# A minibinder for a Bradyrhizobium phage protein

The target was a phage protein from Bradyrhizobium.

Target sequence: MPFSVRGYYADRPQMVTKETARRAFAKAVEWHVVERFTDVTVSDGKKSYSIDEFSLAMAHQEIANTVEAAAELGPKGEGEMKFNSTTRAT

Starting binder: QKKLIKAKVVLKFLQKYKGATDQKYKELAPIVLALVLMKINGDDDDEEVDDLLKKIKKPLKKEKKDPNSSDAKKILEFLIDLIDEFLELDQ

Predicted complex (target, then binder):
């Protein structure tokens, strides 16, 4: 399923499609952090995510993958959740 | 090999991030962690993620020059060090 990465550069809308979540996330981060795009979002065709939402989802997914692969590191609690300070009211 | 590096990265991040209180810089940490873990977990896209990690260092260093707080400076230093450590492990 293709992912859509959207954002605004100098008030001009831009959109690209990427074939994987990882590639879409990488592009979204490049736009958001490096290229100073605004309102960067990623869509999987069902739901749109802000870069903040998508980055947390990617981090949680990758941490879960790490925990499964490194089970011998010992048991870990569920206190790994990051704290979002900004509540997005829309 | 990569699994051990991945476990060490996660543990270091959790220990460092646990002490952070500056909420503005807490938003940057998941981005950096996700990218580092994506590189560790992925075998075939390291070049793209490597380039992005290198590009992200520049904005982080700029923010570090005028941090809003000592916690923000420590978090930025940790994120930059994490990126450098991970890139050096590929040697």
């Amino acid at each position: 399923m293709p992912f859509s990465v959207r954002g605004y550069y100098a008030d001009r809308p831009q959109m690209v499609t990427k074939e994987t979540a990882r590639r879409a996330f990488a592009k979204a981060v490049e736009w958001h952090v490096v290229e100073r795009f605004t309102d960067v979002t990623v869509s999987d065709g069902k739901k749109s995510y802000s870069i903040d939402e998508f980055s947390l989802a990617m981090a949680h997914q990758e941490i879960a993958n790490t925990v499964e692969a490194a089970a011998e590191l010992g048991p870990k609690g569920e206190g790994e959740m990051k704290f979002n300070s900004t509540t997005r009211a829309t | 090999q990569k699994k051990l590096i991945k476990a060490k990265v996660v543990l270091k991040f959790l220990q460092k991030y646990k002490g952070a209180t500056d909420q503005k810089y807490k938003e940057l940490a998941p981005i950096v962690l996700a990218l580092v873990l994506m590189k560790i977990n992925g075998d075939d896209d390291d070049e793209e993620v490597d380039d992005l990690l290198k590009k992200i260092k520049k904005p982080l260093k700029k923010e570090k020059k005028d941090p809003n707080s000592s916690d923000a400076k420590k978090i930025l230093e940790f994120l930059i060090d994490l990126i450098d450590e991970f890139l050096e492990l590929d040697q």

All structures and binding outcomes here are computed predictions, with no measured affinities behind them.

## Helix 2 and its neighbors

The first mutant, Pro30→Ile, was predicted to bind better than the starting binder. In the binder's helix 2, proline had contacted target Leu56, and isoleucine reached Ser55 as well. Binder Glu27 also settled against target Asp52, while binder Ile56 lost target Val29. Isoleucine probably helped by offering more nonpolar surface and restoring the backbone NH that proline lacks. This became the working design.

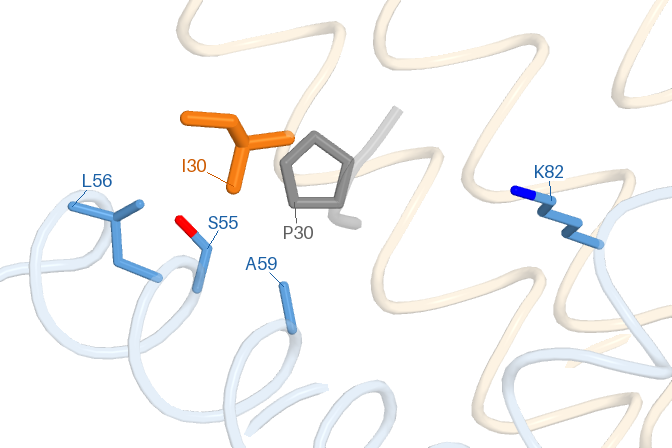
Pro30→Ile near target Ser55, Leu56, Ala59 and Lys82, with the old side chain gray, the new one orange and target residues blue. Throughout, dashed lines are the polar contacts of just the one model drawn; a bond that most other predictions lack is treated as absent in the text.

Glu27→Met + Ile31→Met + Pro59→Ala improved predicted binding again. Binder Glu27 had put a negative charge beside target Asp52, and methionine kept the contact without that repulsion. Binder Met31 retained target Val29 and extended to His32 and Ile51. Position 59, in helix 3, only grazed target Val33 with either side chain. Binder Glu48 lost target Ala26, and binder Leu52 lost Val29. Charge relief and longer reach were both plausible benefits, but could not be separated. All three mutations were carried forward.

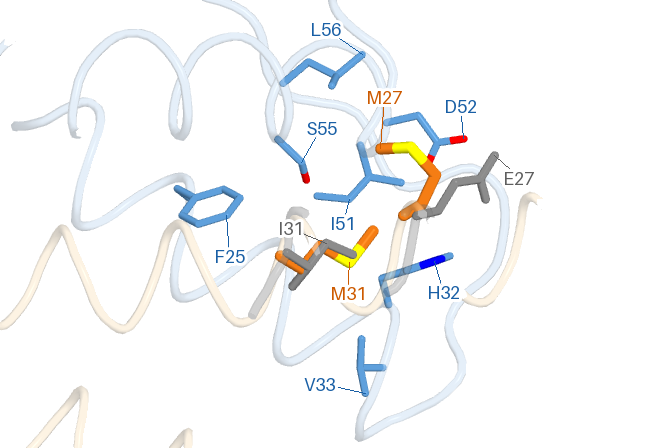
Ile31→Met and Glu27→Met among target Phe25, His32, Val33, Ile51, Asp52, Ser55 and Leu56.

Ile30→Glu + Asp45→Asn + Leu52→Ile was predicted to bind worse, and the binder shifted on the target. Glutamate at 30 only skimmed target Ser55 and Leu56, and neutralizing loop residue 45 removed its salt bridge to target Arg23. Binder Ile52 kept target Ala26 and Glu30 and added Lys27. The shift brought new contacts, including a salt bridge from binder Lys6 to target Glu62, but loosened the hold of binder Leu37, Met38 and Asn41 around target Glu62 and Ile63. The working design stood.

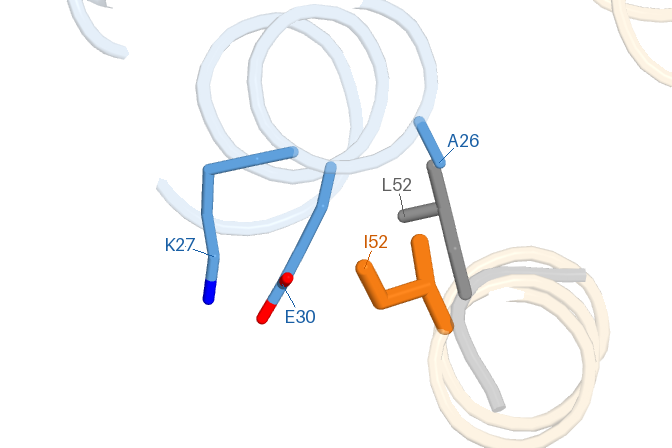
Leu52→Ile near target Ala26, Lys27 and Glu30, with the old binder overlaid on the new pose.

## Helix 1 and the outskirts of the interface

Lys3→Arg + Lys18→Ala + Val36→Leu left predicted binding about the same and was not kept. Binder Lys3, in helix 1, had brushed target Ala70, whereas arginine made no lasting contact. Loop position 18 and helix 2 position 36 did not engage the target before or after, which fitted the neutral result.

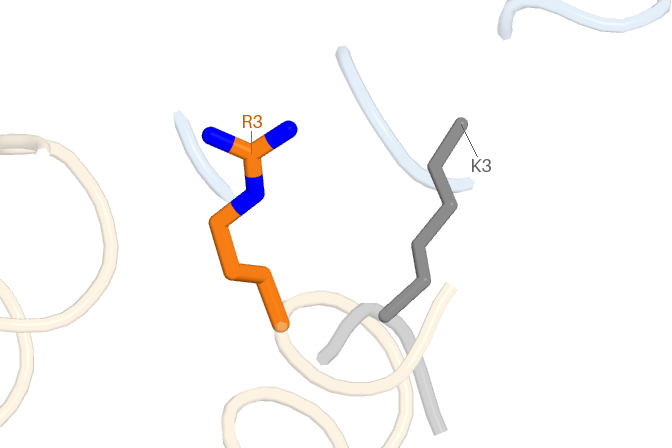
Lys3→Arg with the old binder overlaid on the new pose and no target residue near enough to draw.

Lys3→Arg + Ala7→Leu + Val36→Met was predicted to bind better and became the working design. Binder Arg3 and Met36 stayed clear of the target, and Leu7 gained only a glancing contact with target Thr66. The contacts did not explain the improvement. Leucine and methionine might have supported the binder's own helices, but no single mutation could be credited.

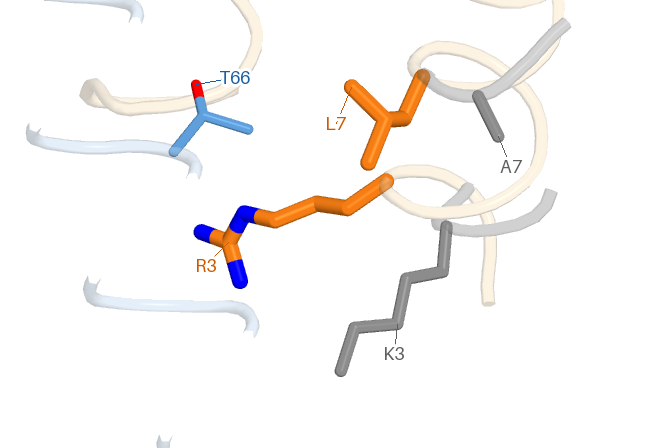
Lys3→Arg and Ala7→Leu with target Thr66, the old binder overlaid on the new pose.

## Helices 2 and 3 along the target's helical face

Predicted binding was worse for Leu7→Ser + Leu37→Asn + Leu52→Tyr, which was set aside. Binder Ser7 still grazed target Thr66. Binder Asn37 stayed against target Glu62 and Ile63 and added a hydrogen bond to Thr66, while Tyr52 added target Lys27 to Ala26 and Glu30. Binder Leu33 and Leu35 also picked up target Ile63 and Ala26, respectively. These gains did not account for the decline. Burying a polar amide at 37 or fitting a bulky ring at 52 may have carried a cost.

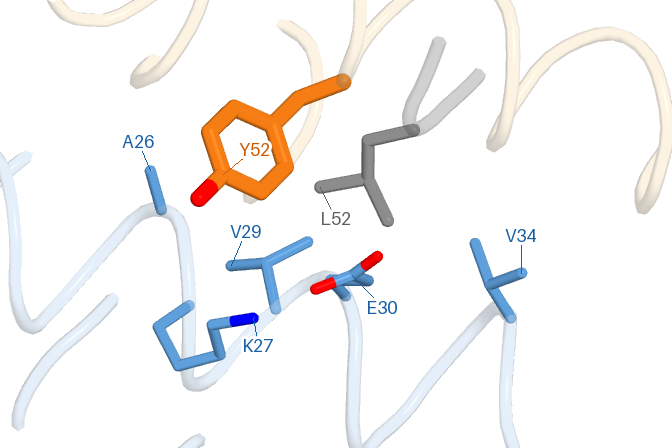
Leu52→Tyr beside target Ala26, Lys27, Val29, Glu30 and Val34.

Glu63→Asp made no appreciable difference to predicted binding. In the binder's helix 3, glutamate had no persistent partner, whereas aspartate formed a salt bridge with target Arg36. An ion pair at the rim competes with water, which may be why it added so little. Glu63 was retained.

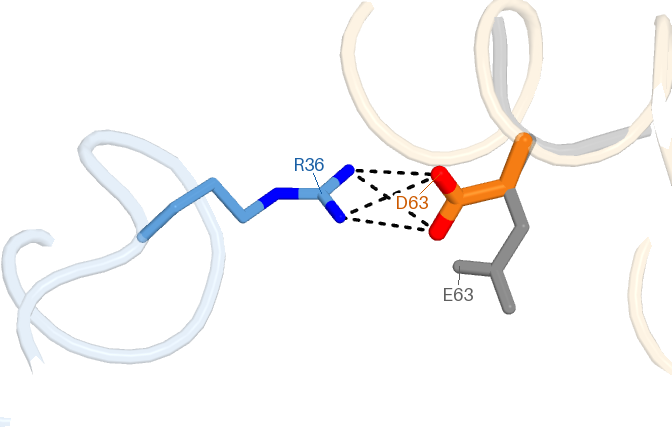
Glu63→Asp beside target Arg36.

Leu4→Glu + Ile56→Val + Glu63→Asp was also predicted to bind about as well as the working design, and was not adopted. Binder position 4 remained away from the target, and Val56 preserved isoleucine's contact with target Val33. The salt bridge from binder Asp63 to target Arg36 returned, joined by a backbone hydrogen bond between binder Ala59 and that arginine. A slightly smaller branched side chain appeared sufficient at 56.

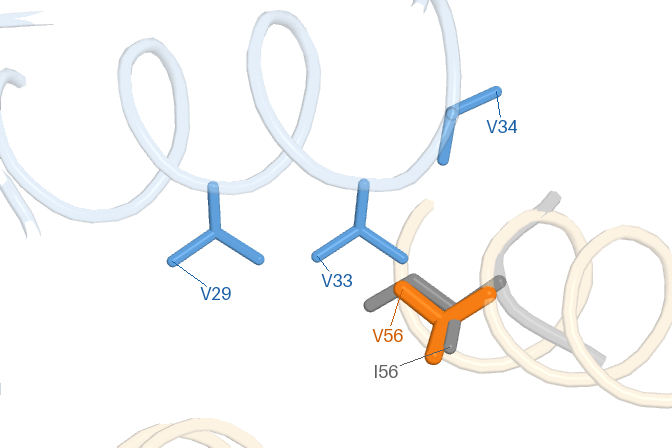
Ile56→Val near target Val29, Val33 and Val34.

Leu28→Thr + Leu37→Gln + Leu52→Gly was predicted to bind far worse and was dropped. Binder Thr28 lost target Val33, and Gly52 lost both Ala26 and Glu30. Binder Gln37 kept target Glu62 but traded Ile63 for a hydrogen bond to Thr66. Gains elsewhere, including a salt bridge from binder Glu48 to target Lys18, did not compensate. Stripping nonpolar surface from three interface positions was the likely cause, and glycine may also have weakened helix 3.

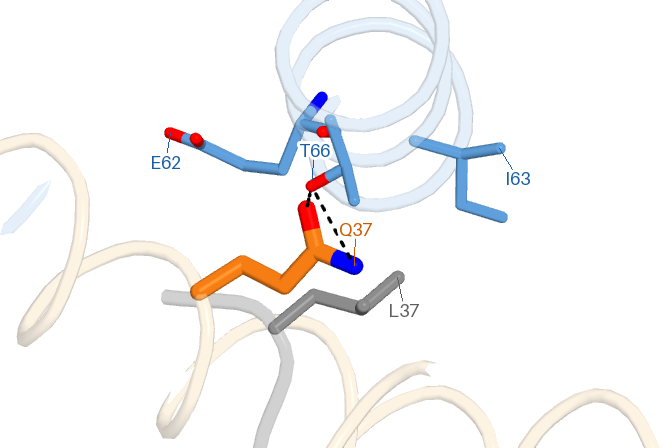
Leu37→Gln beside target Glu62, Ile63 and Thr66.

With Leu35→Tyr + Met38→Pro + Lys55→His, predicted binding was again far worse. The mutant could not be placed reliably on the target, so its contacts were unknown. In the working design, which was kept, Leu35 touched target Phe25, Met38 lay among Arg22, Phe25, Met58 and Glu62, and Lys55 paired with Glu30 while resting on Val34. Proline could have distorted helix 2, tyrosine could have crowded the interface, and mostly neutral histidine would be a poor partner for glutamate.

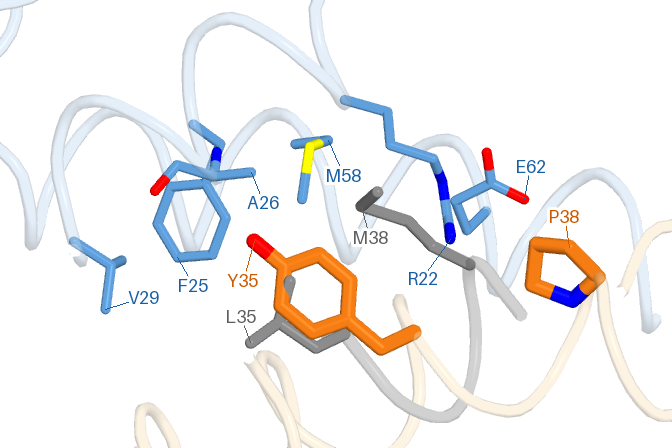
Leu35→Tyr and Met38→Pro with target Arg22, Phe25, Ala26, Val29, Met58 and Glu62.

Ala34→Val left the binding prediction essentially unchanged. Both side chains at this helix 2 position met target Phe25, Met58 and Ala59. The site seemed to have room for valine without rewarding the extra bulk, and alanine stayed.

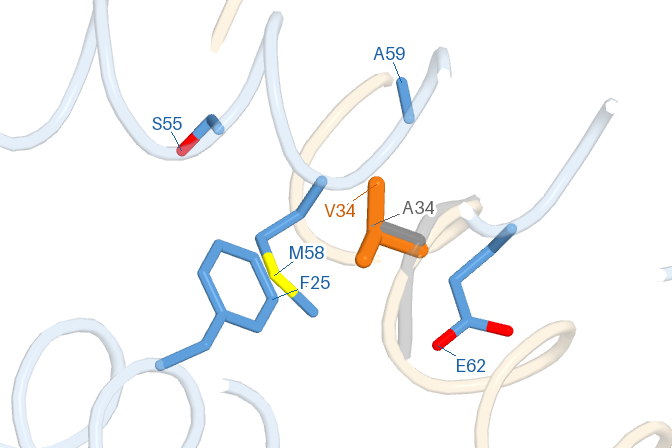
Ala34→Val among target Phe25, Ser55, Met58, Ala59 and Glu62.

Leu28→His + Leu37→Arg + Lys55→Leu was predicted to bind far worse and was not kept. Binder His28 had only a marginal hold on target Val33. Binder Arg37 stayed against target Glu62 and Ile63 but formed no salt bridge, and Leu55 kept target Val34 while giving up the ion pair with Glu30. Binder Met31 gained target Ser55, but binder Asn41 lost its contacts with target Asn65 and Thr66, and binder Glu48 lost its salt bridge to Arg23. Both nonpolar and polar losses probably contributed.

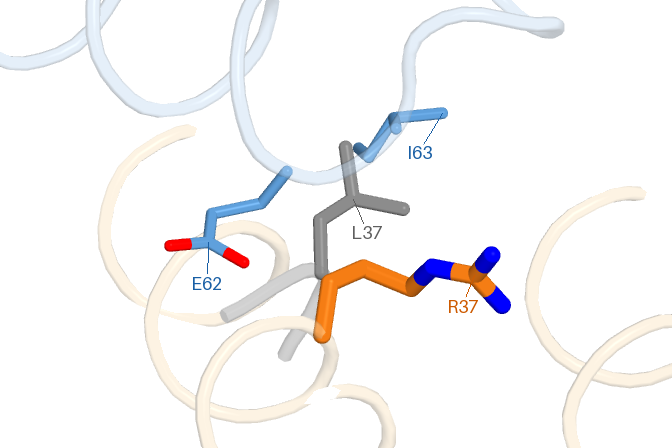
Leu37→Arg near target Glu62 and Ile63, with the old binder overlaid on the new pose.

On its own, Leu52→Met was predicted to bind worse. Binder Leu52 had spanned target Ala26 and Glu30, while methionine held only Glu30. Since isoleucine and tyrosine had kept both contacts in mutants that also fell short, the particular fit of leucine may have mattered more than simply reaching Ala26. Leucine was retained.

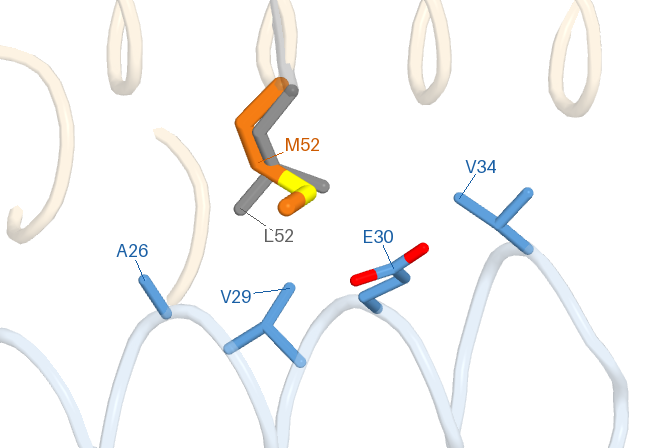
Leu52→Met near target Ala26, Val29, Glu30 and Val34.

## Helix 1 beside target Thr66

Predicted binding held level with Leu7→Val. Valine lost the faint contact that binder Leu7 made with target Thr66, suggesting that this contact had contributed little. The working design kept Leu7.

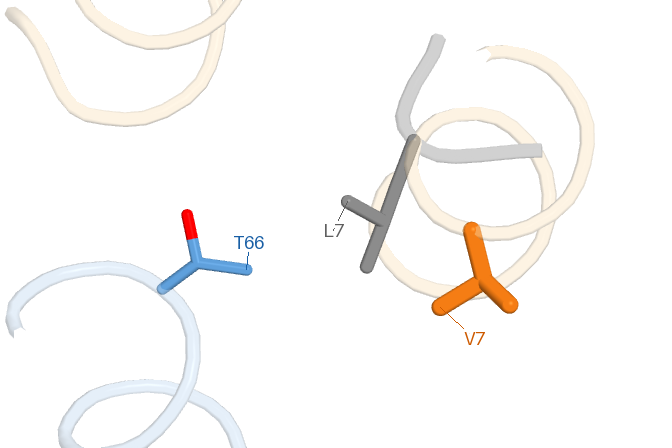
Leu7→Val beside target Thr66.

## Helix 2 around target Phe25

Met27→Leu + Met31→Phe + Ala34→Ser was predicted to bind worse and was discarded. Binder Leu27 kept target Asp52 but lost Leu56, which Met27 had also reached in the working design. Binder Phe31 added target Phe25, Val33 and Ser55 to methionine's partners. Binder Ser34 lost target Met58 and hydrogen-bonded to the backbone of Ala59. The ring's wider contact may have reflected crowding, and the hydroxyl may have suited its nonpolar surroundings poorly, but neither was tested alone.

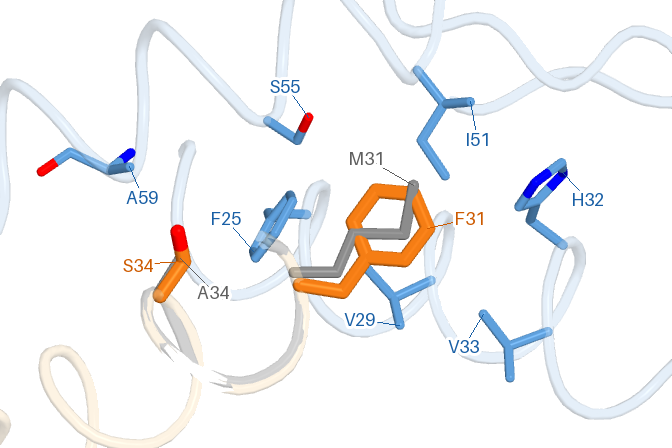
Met31→Phe and Ala34→Ser among target Phe25, Val29, His32, Val33, Ile51, Ser55 and Ala59.

For Leu35→Ser + Leu37→Ile + Glu63→Ala, the prediction was far worse binding. Binder Ser35 scarcely reached target Phe25, Ile37 kept target Glu62 and Ile63, and position 63 remained unengaged. Binder Ala34, Asn41 and Lys55 lost target Met58, Asn65 and Val34, respectively. Uncovering the Phe25 ring was a plausible cause, although isoleucine's different branching could also have disturbed the fit. The mutant was not carried forward.

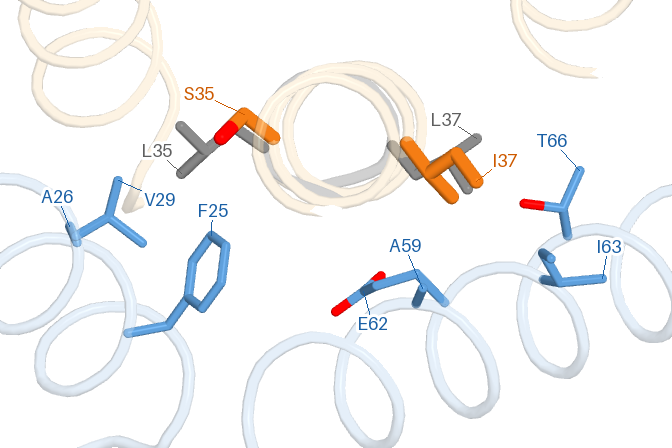
Leu37→Ile and Leu35→Ser with target Phe25, Ala26, Val29, Ala59, Glu62, Ile63 and Thr66.

Ile30→Leu + Ala34→Pro + Leu52→Gln was predicted to bind far worse and was dropped. Binder Leu30 kept target Leu56 but lost Ser55. Binder Pro34 retained alanine's partners, and Gln52 retained leucine's while adding a hydrogen bond to target Glu30. Although binder Leu35 gained target Ala26, binder Met27 lost Leu56 and Met38 lost Phe25 and Met58. These losses on either side of position 34 were consistent with proline distorting helix 2, though the other mutations could have shared the blame.

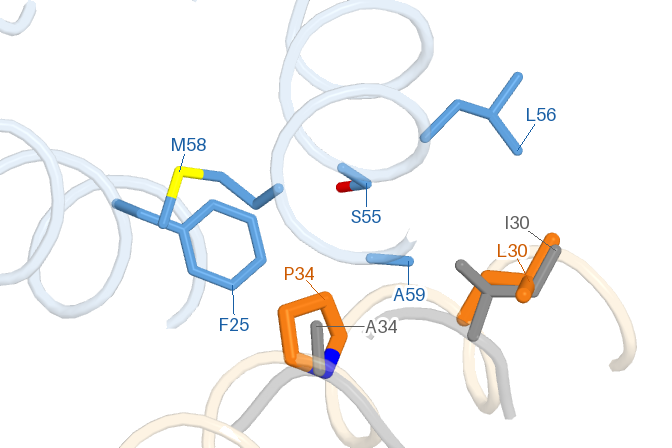
Ala34→Pro and Ile30→Leu near target Phe25, Ser55, Leu56, Met58 and Ala59.

## The complex as a whole

The best design carried Lys3→Arg + Ala7→Leu + Glu27→Met + Pro30→Ile + Ile31→Met + Val36→Met + Pro59→Ala. It was predicted to bind far better than the starting binder, with a confidently modelled interface.

Final binder: QKRLIKLKVVLKFLQKYKGATDQKYKMLAIMVLALMLMKINGDDDDEEVDDLLKKIKKALKKEKKDPNSSDAKKILEFLIDLIDEFLELDQ

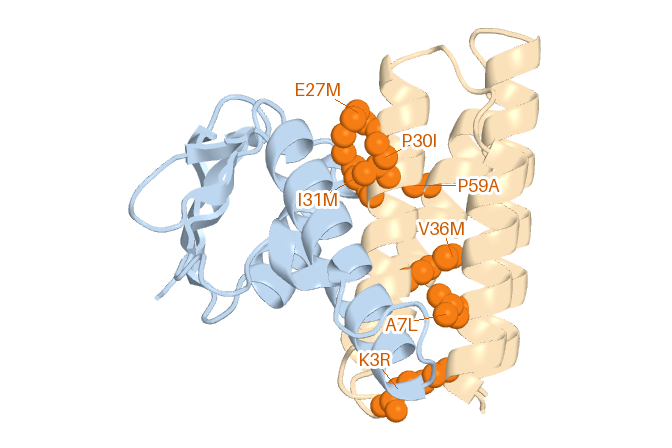
The final complex, with the target pale blue, the binder pale orange and side chains that differ from the start as orange spheres.

The predictions favored an unbroken, largely nonpolar helix 2 lying along the target's helices. Binder Met27 offered an uncharged side chain to target Asp52 and Leu56, Ile30 covered Ser55 and Leu56, and flexible Met31 reached Val29, His32 and Ile51. Around target Phe25, the preferred binder arrangement was alanine or valine at 34, leucine at 35 and methionine at 38. Binder Leu28 and Leu37 extended the nonpolar surface to target Val33 and Ile63. In helix 3, the predictions favored leucine at 52 and accepted isoleucine or valine at 56.

Polar contacts framed this core: binder Asn41 hydrogen-bonded to target Glu62 and Thr66, binder Asp46 and Glu48 paired with Arg23, and binder Lys55 paired with Glu30. The predictions argued against proline within helix 2, an acid beside target Asp52, and polar replacements for the nonpolar interface residues, though most of that evidence came from combined mutations. Extra hydrogen bonds or a rim salt bridge were not enough in themselves to improve predicted binding.